# A nanobody against the acyl carrier protein of Burkholderia pseudomallei

Target, acyl carrier protein: SASPAASPPQPGDAPAPARLHAYLRDKLSQVLKLPPERIETDASFASYGVDSIMAMALITALEKELGSLPKTLFFEHESIEELGEYLLERQGQERACHASNV

Starting nanobody, numbered sequentially rather than by an antibody scheme: QVKLEESGGGLVQAGGSLRLSCAASERTSNIKLAAWFRQAPGAEREFVAVIDWSIGRAYYADSVKGRFTISRDNAKVTVYLQMNNLKREDTAVYFCAVDIDSSPHDFHGPLDYWGQGTQVTVSS

A model of the two together, with the target as the first chain:
Amino acid sequence: SASPAASPPQPGDAPAPARLHAYLRDKLSQVLKLPPERIETDASFASYGVDSIMAMALITALEKELGSLPKTLFFEHESIEELGEYLLERQGQERACHASNV
Amino acid sequence: QVKLEESGGGLVQAGGSLRLSCAASERTSNIKLAAWFRQAPGAEREFVAVIDWSIGRAYYADSVKGRFTISRDNAKVTVYLQMNNLKREDTAVYFCAVDIDSSPHDFHGPLDYWGQGTQVTVSS
């Protein structure tokens, strides 16, 4: 059986991937000027024609809302799914770090 | 401000089906996500299903996959939960919730608006 490590997932945590996918889809739709239904969460950013200029524009837009991000973000994470997993994990670690001082 | 009203709950025998509805009281074109949660007596509220409003992509808790289907009707601004093959463990108050924008402040936090809940009771 699986060992009990952390608290069970809270209701707000369970939909977090869907929330982040919707957020990233919206940002890509705005920057790429594509309708959201043409943006698939598992397709590579390169398949939408994201070049270095577009990647920097996306990073700039994300940083306004999410704080400082690596300039290699769209190189290191090739799809909404990969990028979303990174951003969710990063935000979860920030919450845990902020709350852990005793 | 969005008000949500759940309906369709009730008493059903194990193996039966119910369809829940959640209607928004205000028309809005900016719903981003709609979701169902449930809470059994003495338990924490738990995620059931969520749908991306614009593209219709759905995500489910493992405990309900294959039995429950979330859907939405954009014209009626309504989200549905079709519950099939119901089990005693599905007994709970079911809540709908929506996000109106894709706020980046806390993806792990609660959704923007919540309904008051509808009781589902599964008897053997």

All structures and changes in binding were predicted by computer, not measured in the laboratory.

## CDR3 and the helix bearing target Arg19

The first variant, Y59A with F107G, was strongly disfavored by the calculation relative to the starting design. In CDR3, Phe107 had rested against target Arg19, Leu20, Tyr23 and Leu88, while Tyr59 in CDR2 had covered target Ala18. Without these rings no reliable complex emerged, plausibly because too much nonpolar surface was lost.

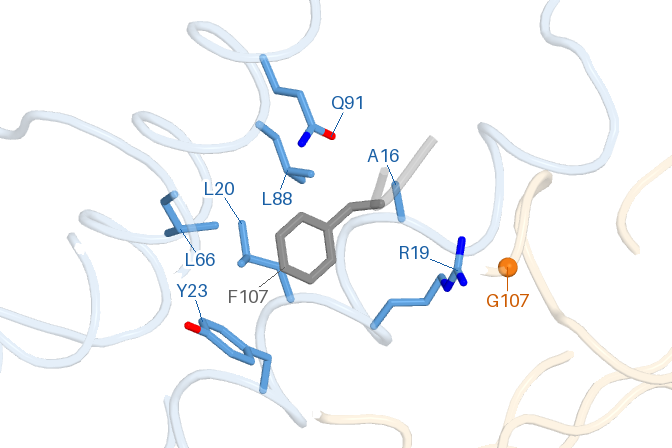
F107G overlaid on the starting pose near target Arg19, Leu20 and Tyr23, with the old side chain gray, the new one orange and target residues blue. Only one of the repeated predictions is pictured each time, with dashes for its possible hydrogen bonds; a bond that most other predictions lack is treated as absent in the text.

S54H, D99Y and P104E together were predicted to weaken binding. Binder His54 leaned on target Pro36, but Tyr99 offered only packing where Asp99 had formed a salt bridge with target Arg19. Binder Glu104 also lost the proline's contact with target Glu65, a like charge that may have repelled it.

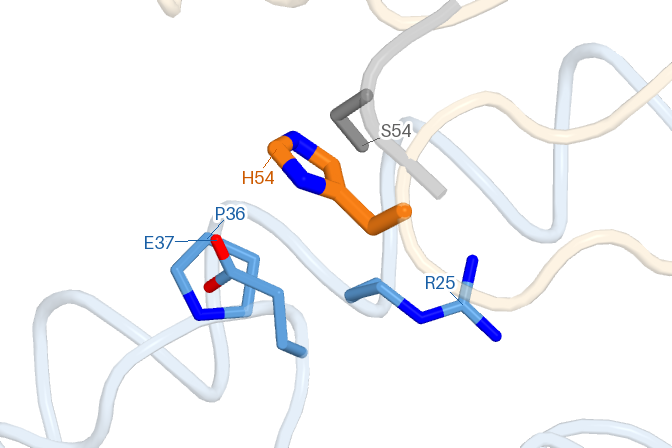
S54H beside target Arg25, Pro36 and Glu37.

A variant carrying D52E, F107L and L111F was predicted to bind more tightly and became the current lead. In a shifted pose, binder Glu52 kept the salt bridge to target Arg25, and Leu107 traded target Tyr23 and Leu88 for Ala16. Binder Phe111 lay against target Pro15 and Arg19, which leucine had only grazed. The broader ring may have filled that space better, though no swap was tested alone.

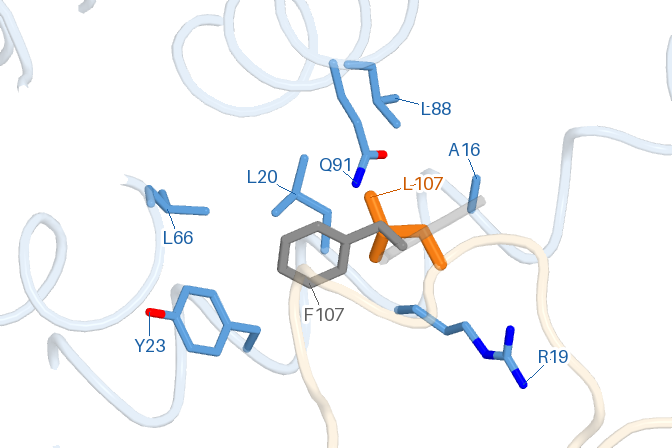
F107L among target Ala16, Arg19, Leu20 and Tyr23.

## CDR2 and the target surface from Pro36 to Thr41

Pairing R57Y with Y59A was computed to be highly unfavorable. In the current lead, Arg57 had touched target Thr41, and Tyr59 had contacted target Ala18 and hydrogen-bonded to His21. The variant could not be placed with confidence, suggesting that a tyrosine nearby was no substitute for the one removed.

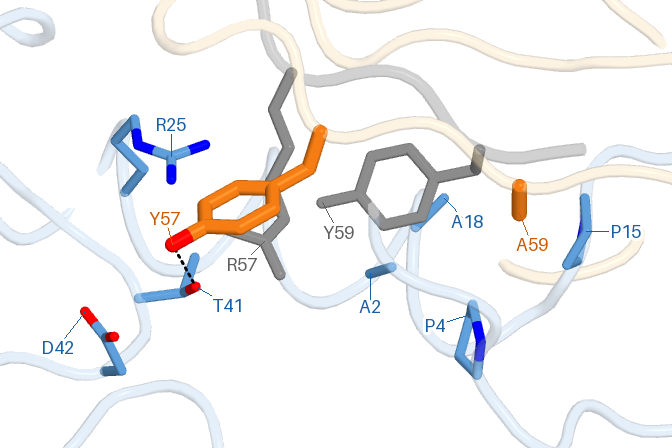
Y59A and R57Y, shown with target Ala18, Arg25, Thr41 and Asp42.

The calculation disfavored R57L with P110V. Binder Leu57 scarcely reached target Thr41, and Leu33 lost touch with target Ala22. Binder Val110 preserved the backbone hydrogen bond to target Arg19, so the cost may have lain in losing arginine's reach or proline's rigidity.

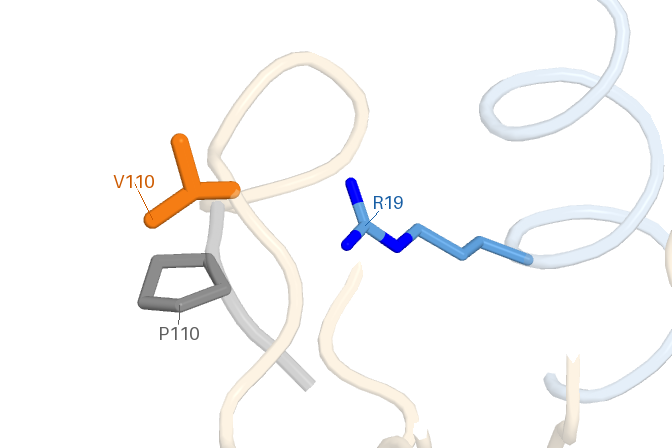
P110V next to target Arg19.

S54A with D106N was predicted to strengthen binding, and both swaps joined the current lead. Binder Ala54 touched target Glu37 as well as Pro36, while Asn106 kept the backbone hydrogen bond to target Arg19. Elsewhere, binder Glu52 gained a hydrogen bond to target His21, and Arg57 a salt bridge to target Glu81. The benefit may thus have come partly from a better seating of CDR2.

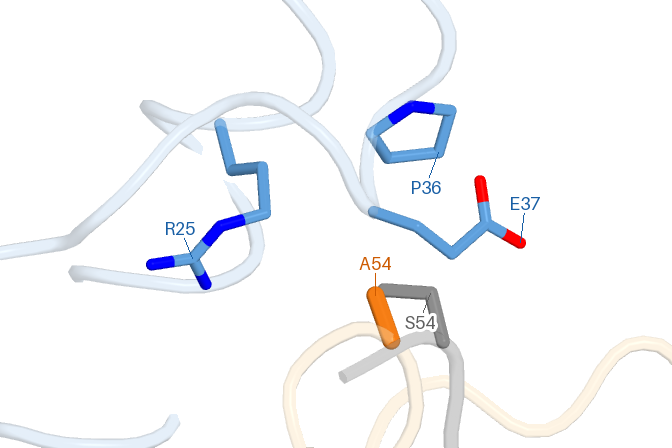
S54A facing target Pro36 and Glu37.

## The binder's loops along target Ala16 to Asp26

The combination of A54W, L107V and G109S was predicted to bind much more weakly. Despite its size, binder Trp54 lost target Pro36, and the shorter Val107 no longer reached target Leu20. Binder Ser109 retained the backbone bond to target Arg19, but neighboring His108 stopped packing against target Asp13.

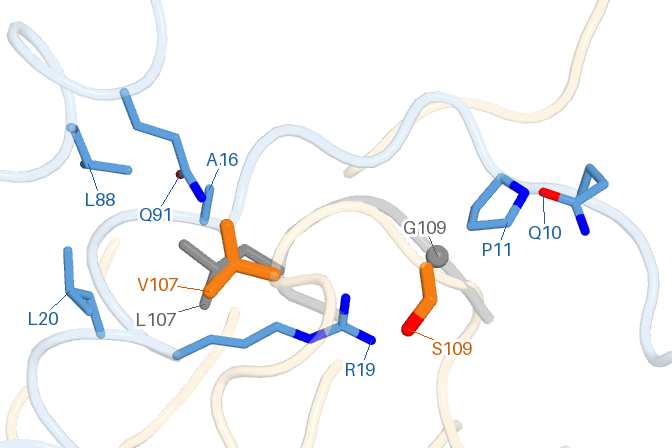
L107V and G109S near target Ala16, Arg19 and Leu20.

K32P with H105Y was computed to be unfavorable. Binder Tyr105 kept the hydrogen bond to the backbone of target Glu65 and added packing there. In CDR1, however, proline could not replace the salt bridge from Lys32 to target Asp26. CDR2 also lost the Glu52 bond to target His21 and the Arg57 bridge to target Glu81.

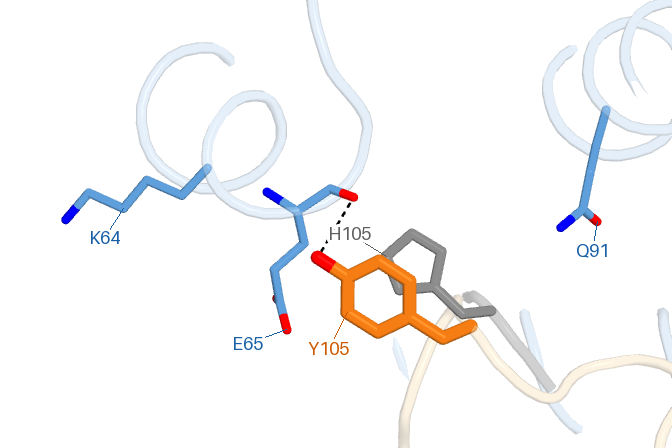
H105Y beside target Lys64, Glu65 and Gln91.

A large loss of binding was predicted for I55F with L107T, which yielded no dependable pose. Binder Ile55 had lain against target Arg25 and Glu37, and Leu107 against target Ala16, Arg19 and Leu20. A ring may have crowded the first site, and threonine was probably too short and polar for the second.

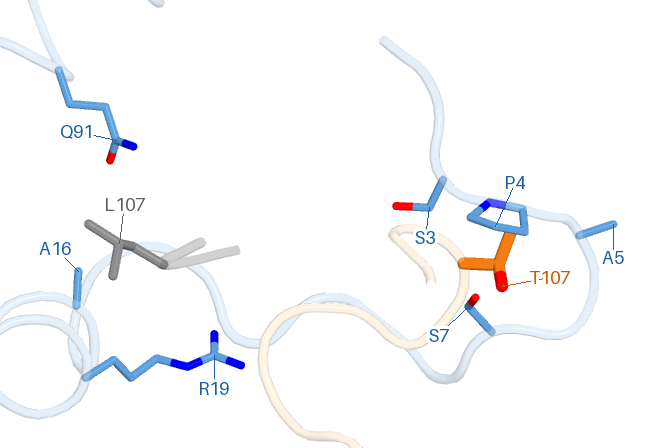
L107T superimposed on the current lead's pose, with target Ala16, Arg19 and Gln91.

L107I with F111V was strongly disfavored by the calculation. Binder Ile107 kept leucine's partners and added target Gln91, but Val111 gave up the ring's packing against target Pro15 and Arg19. That loss offered the more visible explanation, although isoleucine's branching next to the backbone might also have strained the loop.

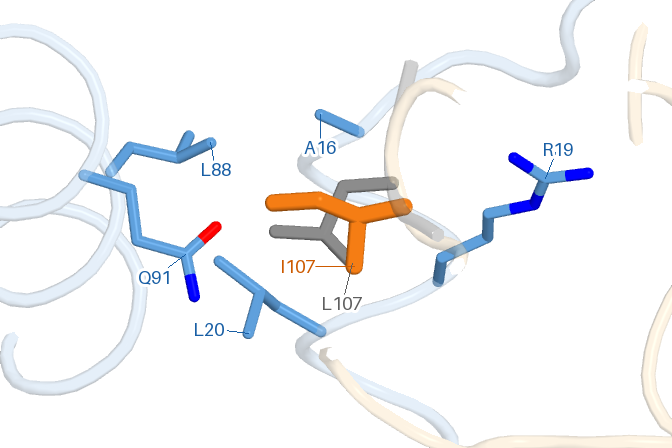
L107I among target Ala16, Arg19, Leu20 and Gln91.

Restoring phenylalanine through L107F, together with H108Y, was predicted to weaken binding. Binder Phe107 added target Tyr23 and Gln91, while Tyr108 packed more widely but lacked histidine's hydrogen bonds to target Asp13 and Arg95. Binder Glu52 lost its bond to target His21 too. The added aromatic surface apparently did not repay the polar losses.

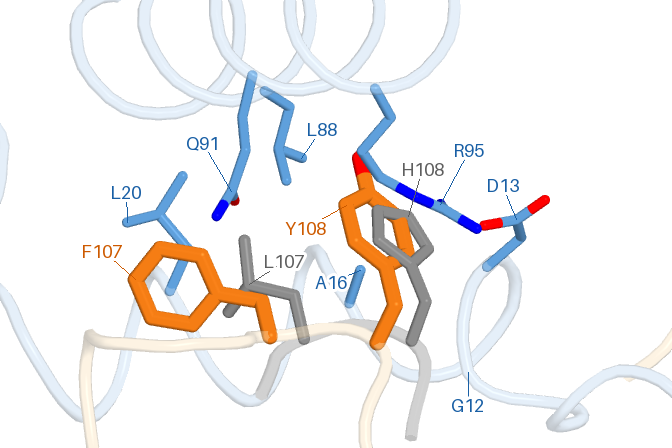
H108Y and L107F with target Asp13, Ala16, Gln91 and Arg95.

The variant with L33Q and E52A was predicted to bind far more weakly, and its placement was uncertain. Binder Leu33 had covered target Ala18, Arg19 and Ala22, where a polar amide probably suited the methyl groups poorly. Binder Ala52 could supply neither glutamate's salt bridge to target Arg25 nor its hydrogen bond to His21.

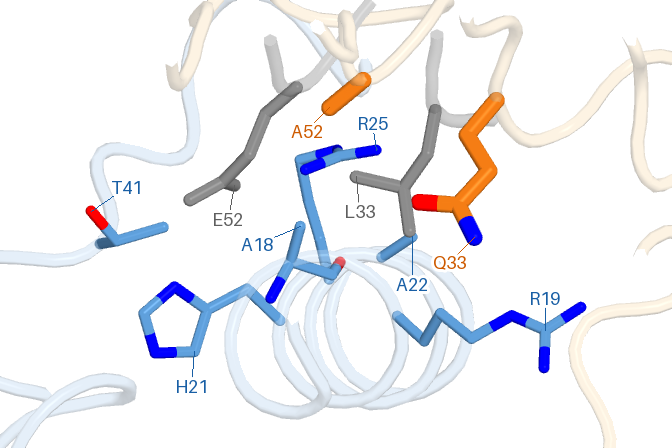
L33Q and E52A, shown with target Ala18, His21, Ala22 and Arg25.

## CDR3 and target Asp13 to Ala16

Together, R57H, L107V and F111Q were computed to be very unfavorable. Binder His57 lost the salt bridge to target Glu81, Val107 packed only against target Ala16, and Gln111 merely brushed the target. The pose shifted, and binder His108 parted from target Asp13.

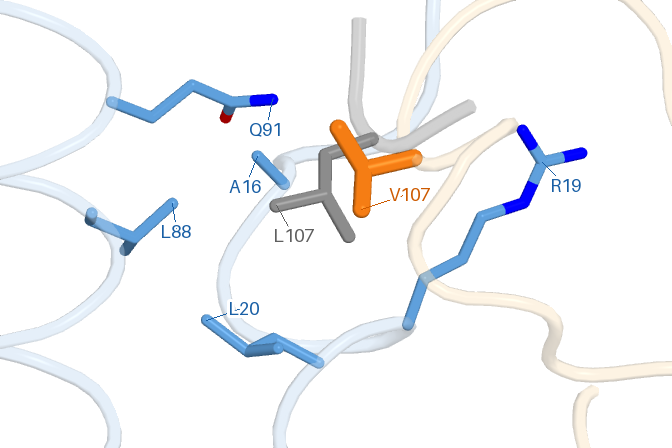
L107V near target Ala16, Arg19 and Leu20.

The calculation also disfavored A54Y with H108F. Binder Tyr54 kept target Pro36 but lost Glu37. Binder Phe108 spread onto target Ala16, Leu88, Gln91 and Gly92, yet its ring could not hydrogen-bond to Asp13 or Arg95. As with tyrosine there, wider contact seemed a poor exchange for histidine's polar bonds.

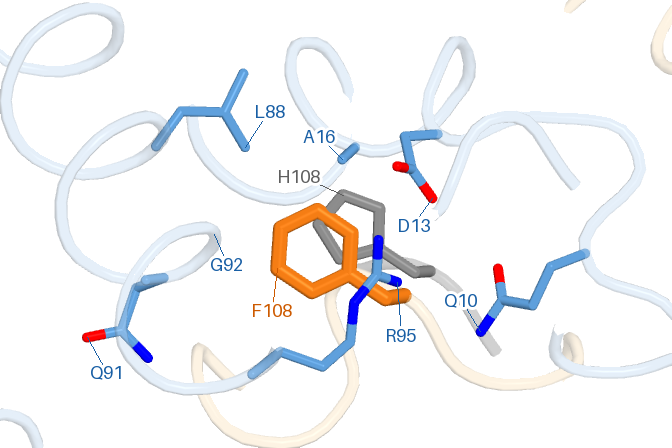
H108F amid target Asp13, Leu88, Gln91 and Arg95.

## CDR1 and CDR2 around target His21 and Arg25

L33V with I55V was favored by the calculation and became the current lead. Binder Val33 kept target Ala18 and Arg19 while releasing Ala22, and Val55 added target Glu40. Binder Val50 now reached target Pro15, and Glu52 settled against target Ala18 and His21. Smaller nonpolar side chains may have let the surfaces approach more closely.

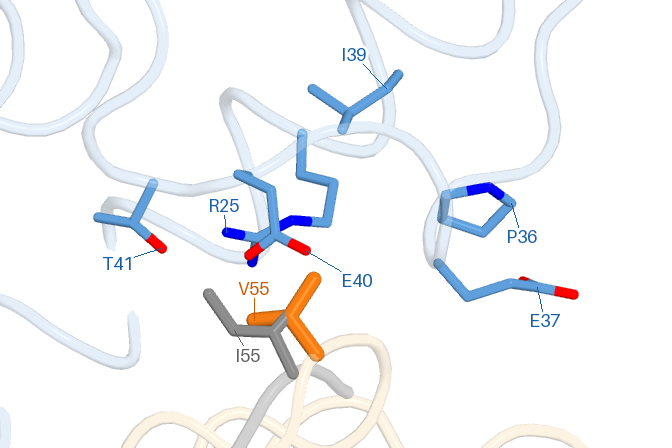
I55V beside target Arg25, Glu37 and Glu40.

E52G with S102T was predicted to weaken binding greatly. Binder Glu52 had bridged to target Arg25 and hydrogen-bonded to His21 and Thr41, whereas glycine made no lasting contact. Binder Thr102 touched target Ala22 and Tyr23 but, despite its hydroxyl, lost serine's hydrogen bond to Asp26.

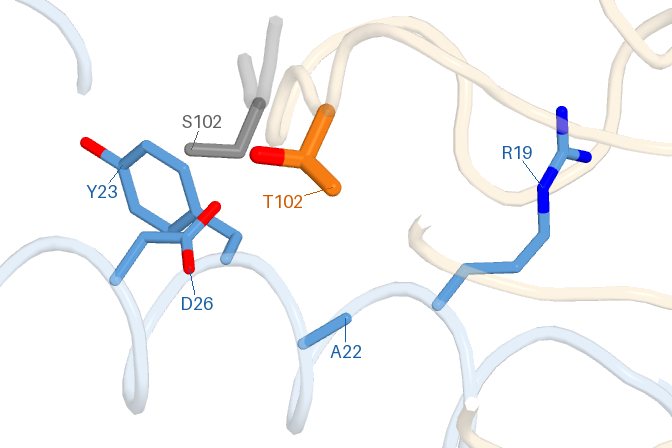
S102T near target Ala22, Tyr23 and Asp26.

Much weaker binding was computed for V55Q with Y59L, and no convincing arrangement was found. Binder Leu59 could not reproduce tyrosine's hydrogen bond to target His21. Binder Gln55 placed a flexible amide where compact valine had fitted against target Arg25, Glu37 and Glu40.

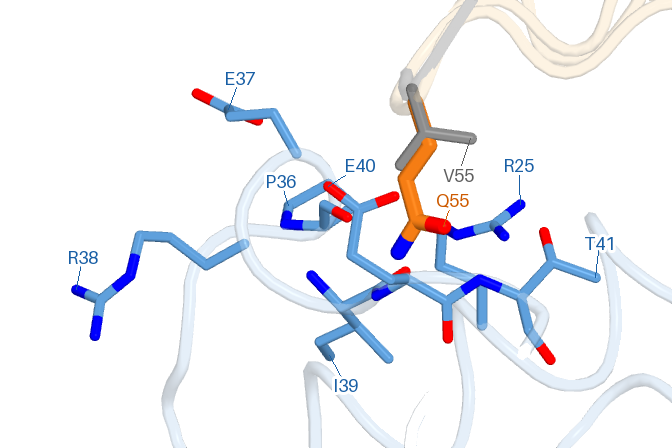
V55Q overlaid on the current lead's pose, with target Arg25, Glu37 and Glu40.

K32N with E52F was heavily disfavored by the calculation and likewise gave no trustworthy complex. The swaps removed the binder charges that had paired with target Asp26 and Arg25, respectively, and a phenyl ring was probably ill suited to glutamate's polar surroundings.

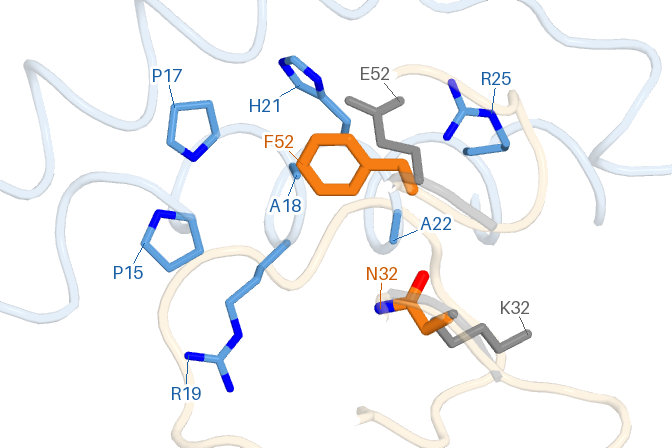
E52F and K32N superimposed on the current lead's pose, with target Ala18, His21 and Arg25.

## The interface as a whole

The best design carried L33V, D52E, S54A, I55V, D106N, F107L and L111F. It was predicted to bind much more tightly than the starting nanobody, through a confidently modelled interface.

Final sequence: QVKLEESGGGLVQAGGSLRLSCAASERTSNIKVAAWFRQAPGAEREFVAVIEWAVGRAYYADSVKGRFTISRDNAKVTVYLQMNNLKREDTAVYFCAVDIDSSPHNLHGPFDYWGQGTQVTVSS

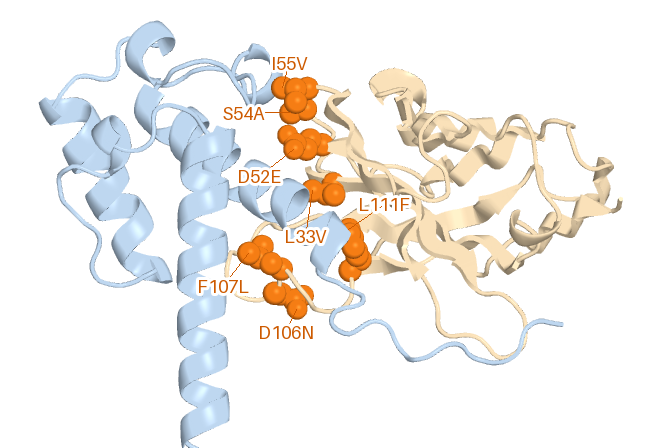
The final complex, with the target pale blue, the binder pale orange and the side chains changed from the start as orange spheres.

Because swaps always came in groups, preferences at single positions remained inferences. The predictions favored a binder that surrounded target Arg19 with a salt bridge from Asp99, backbone hydrogen bonds from residues 106, 107, 109 and 110, and nonpolar packing from Leu107 and Phe111. They also favored matched charges, with binder Glu52 opposite target Arg25, Lys32 opposite target Asp26, and Arg57 opposite target Asp42 and Glu81. Hydrogen-bonding rings suited binder positions 59 and 108, tyrosine for target His21 and histidine for target Asp13, while small nonpolar side chains suited 33, 54 and 55.

The predictions disfavored variants that removed those charges, replaced Tyr59, shrank Phe111, put a ring at 54 or traded His108 for a larger aromatic. The same held for variants with glycine or a β-branched residue at binder position 107.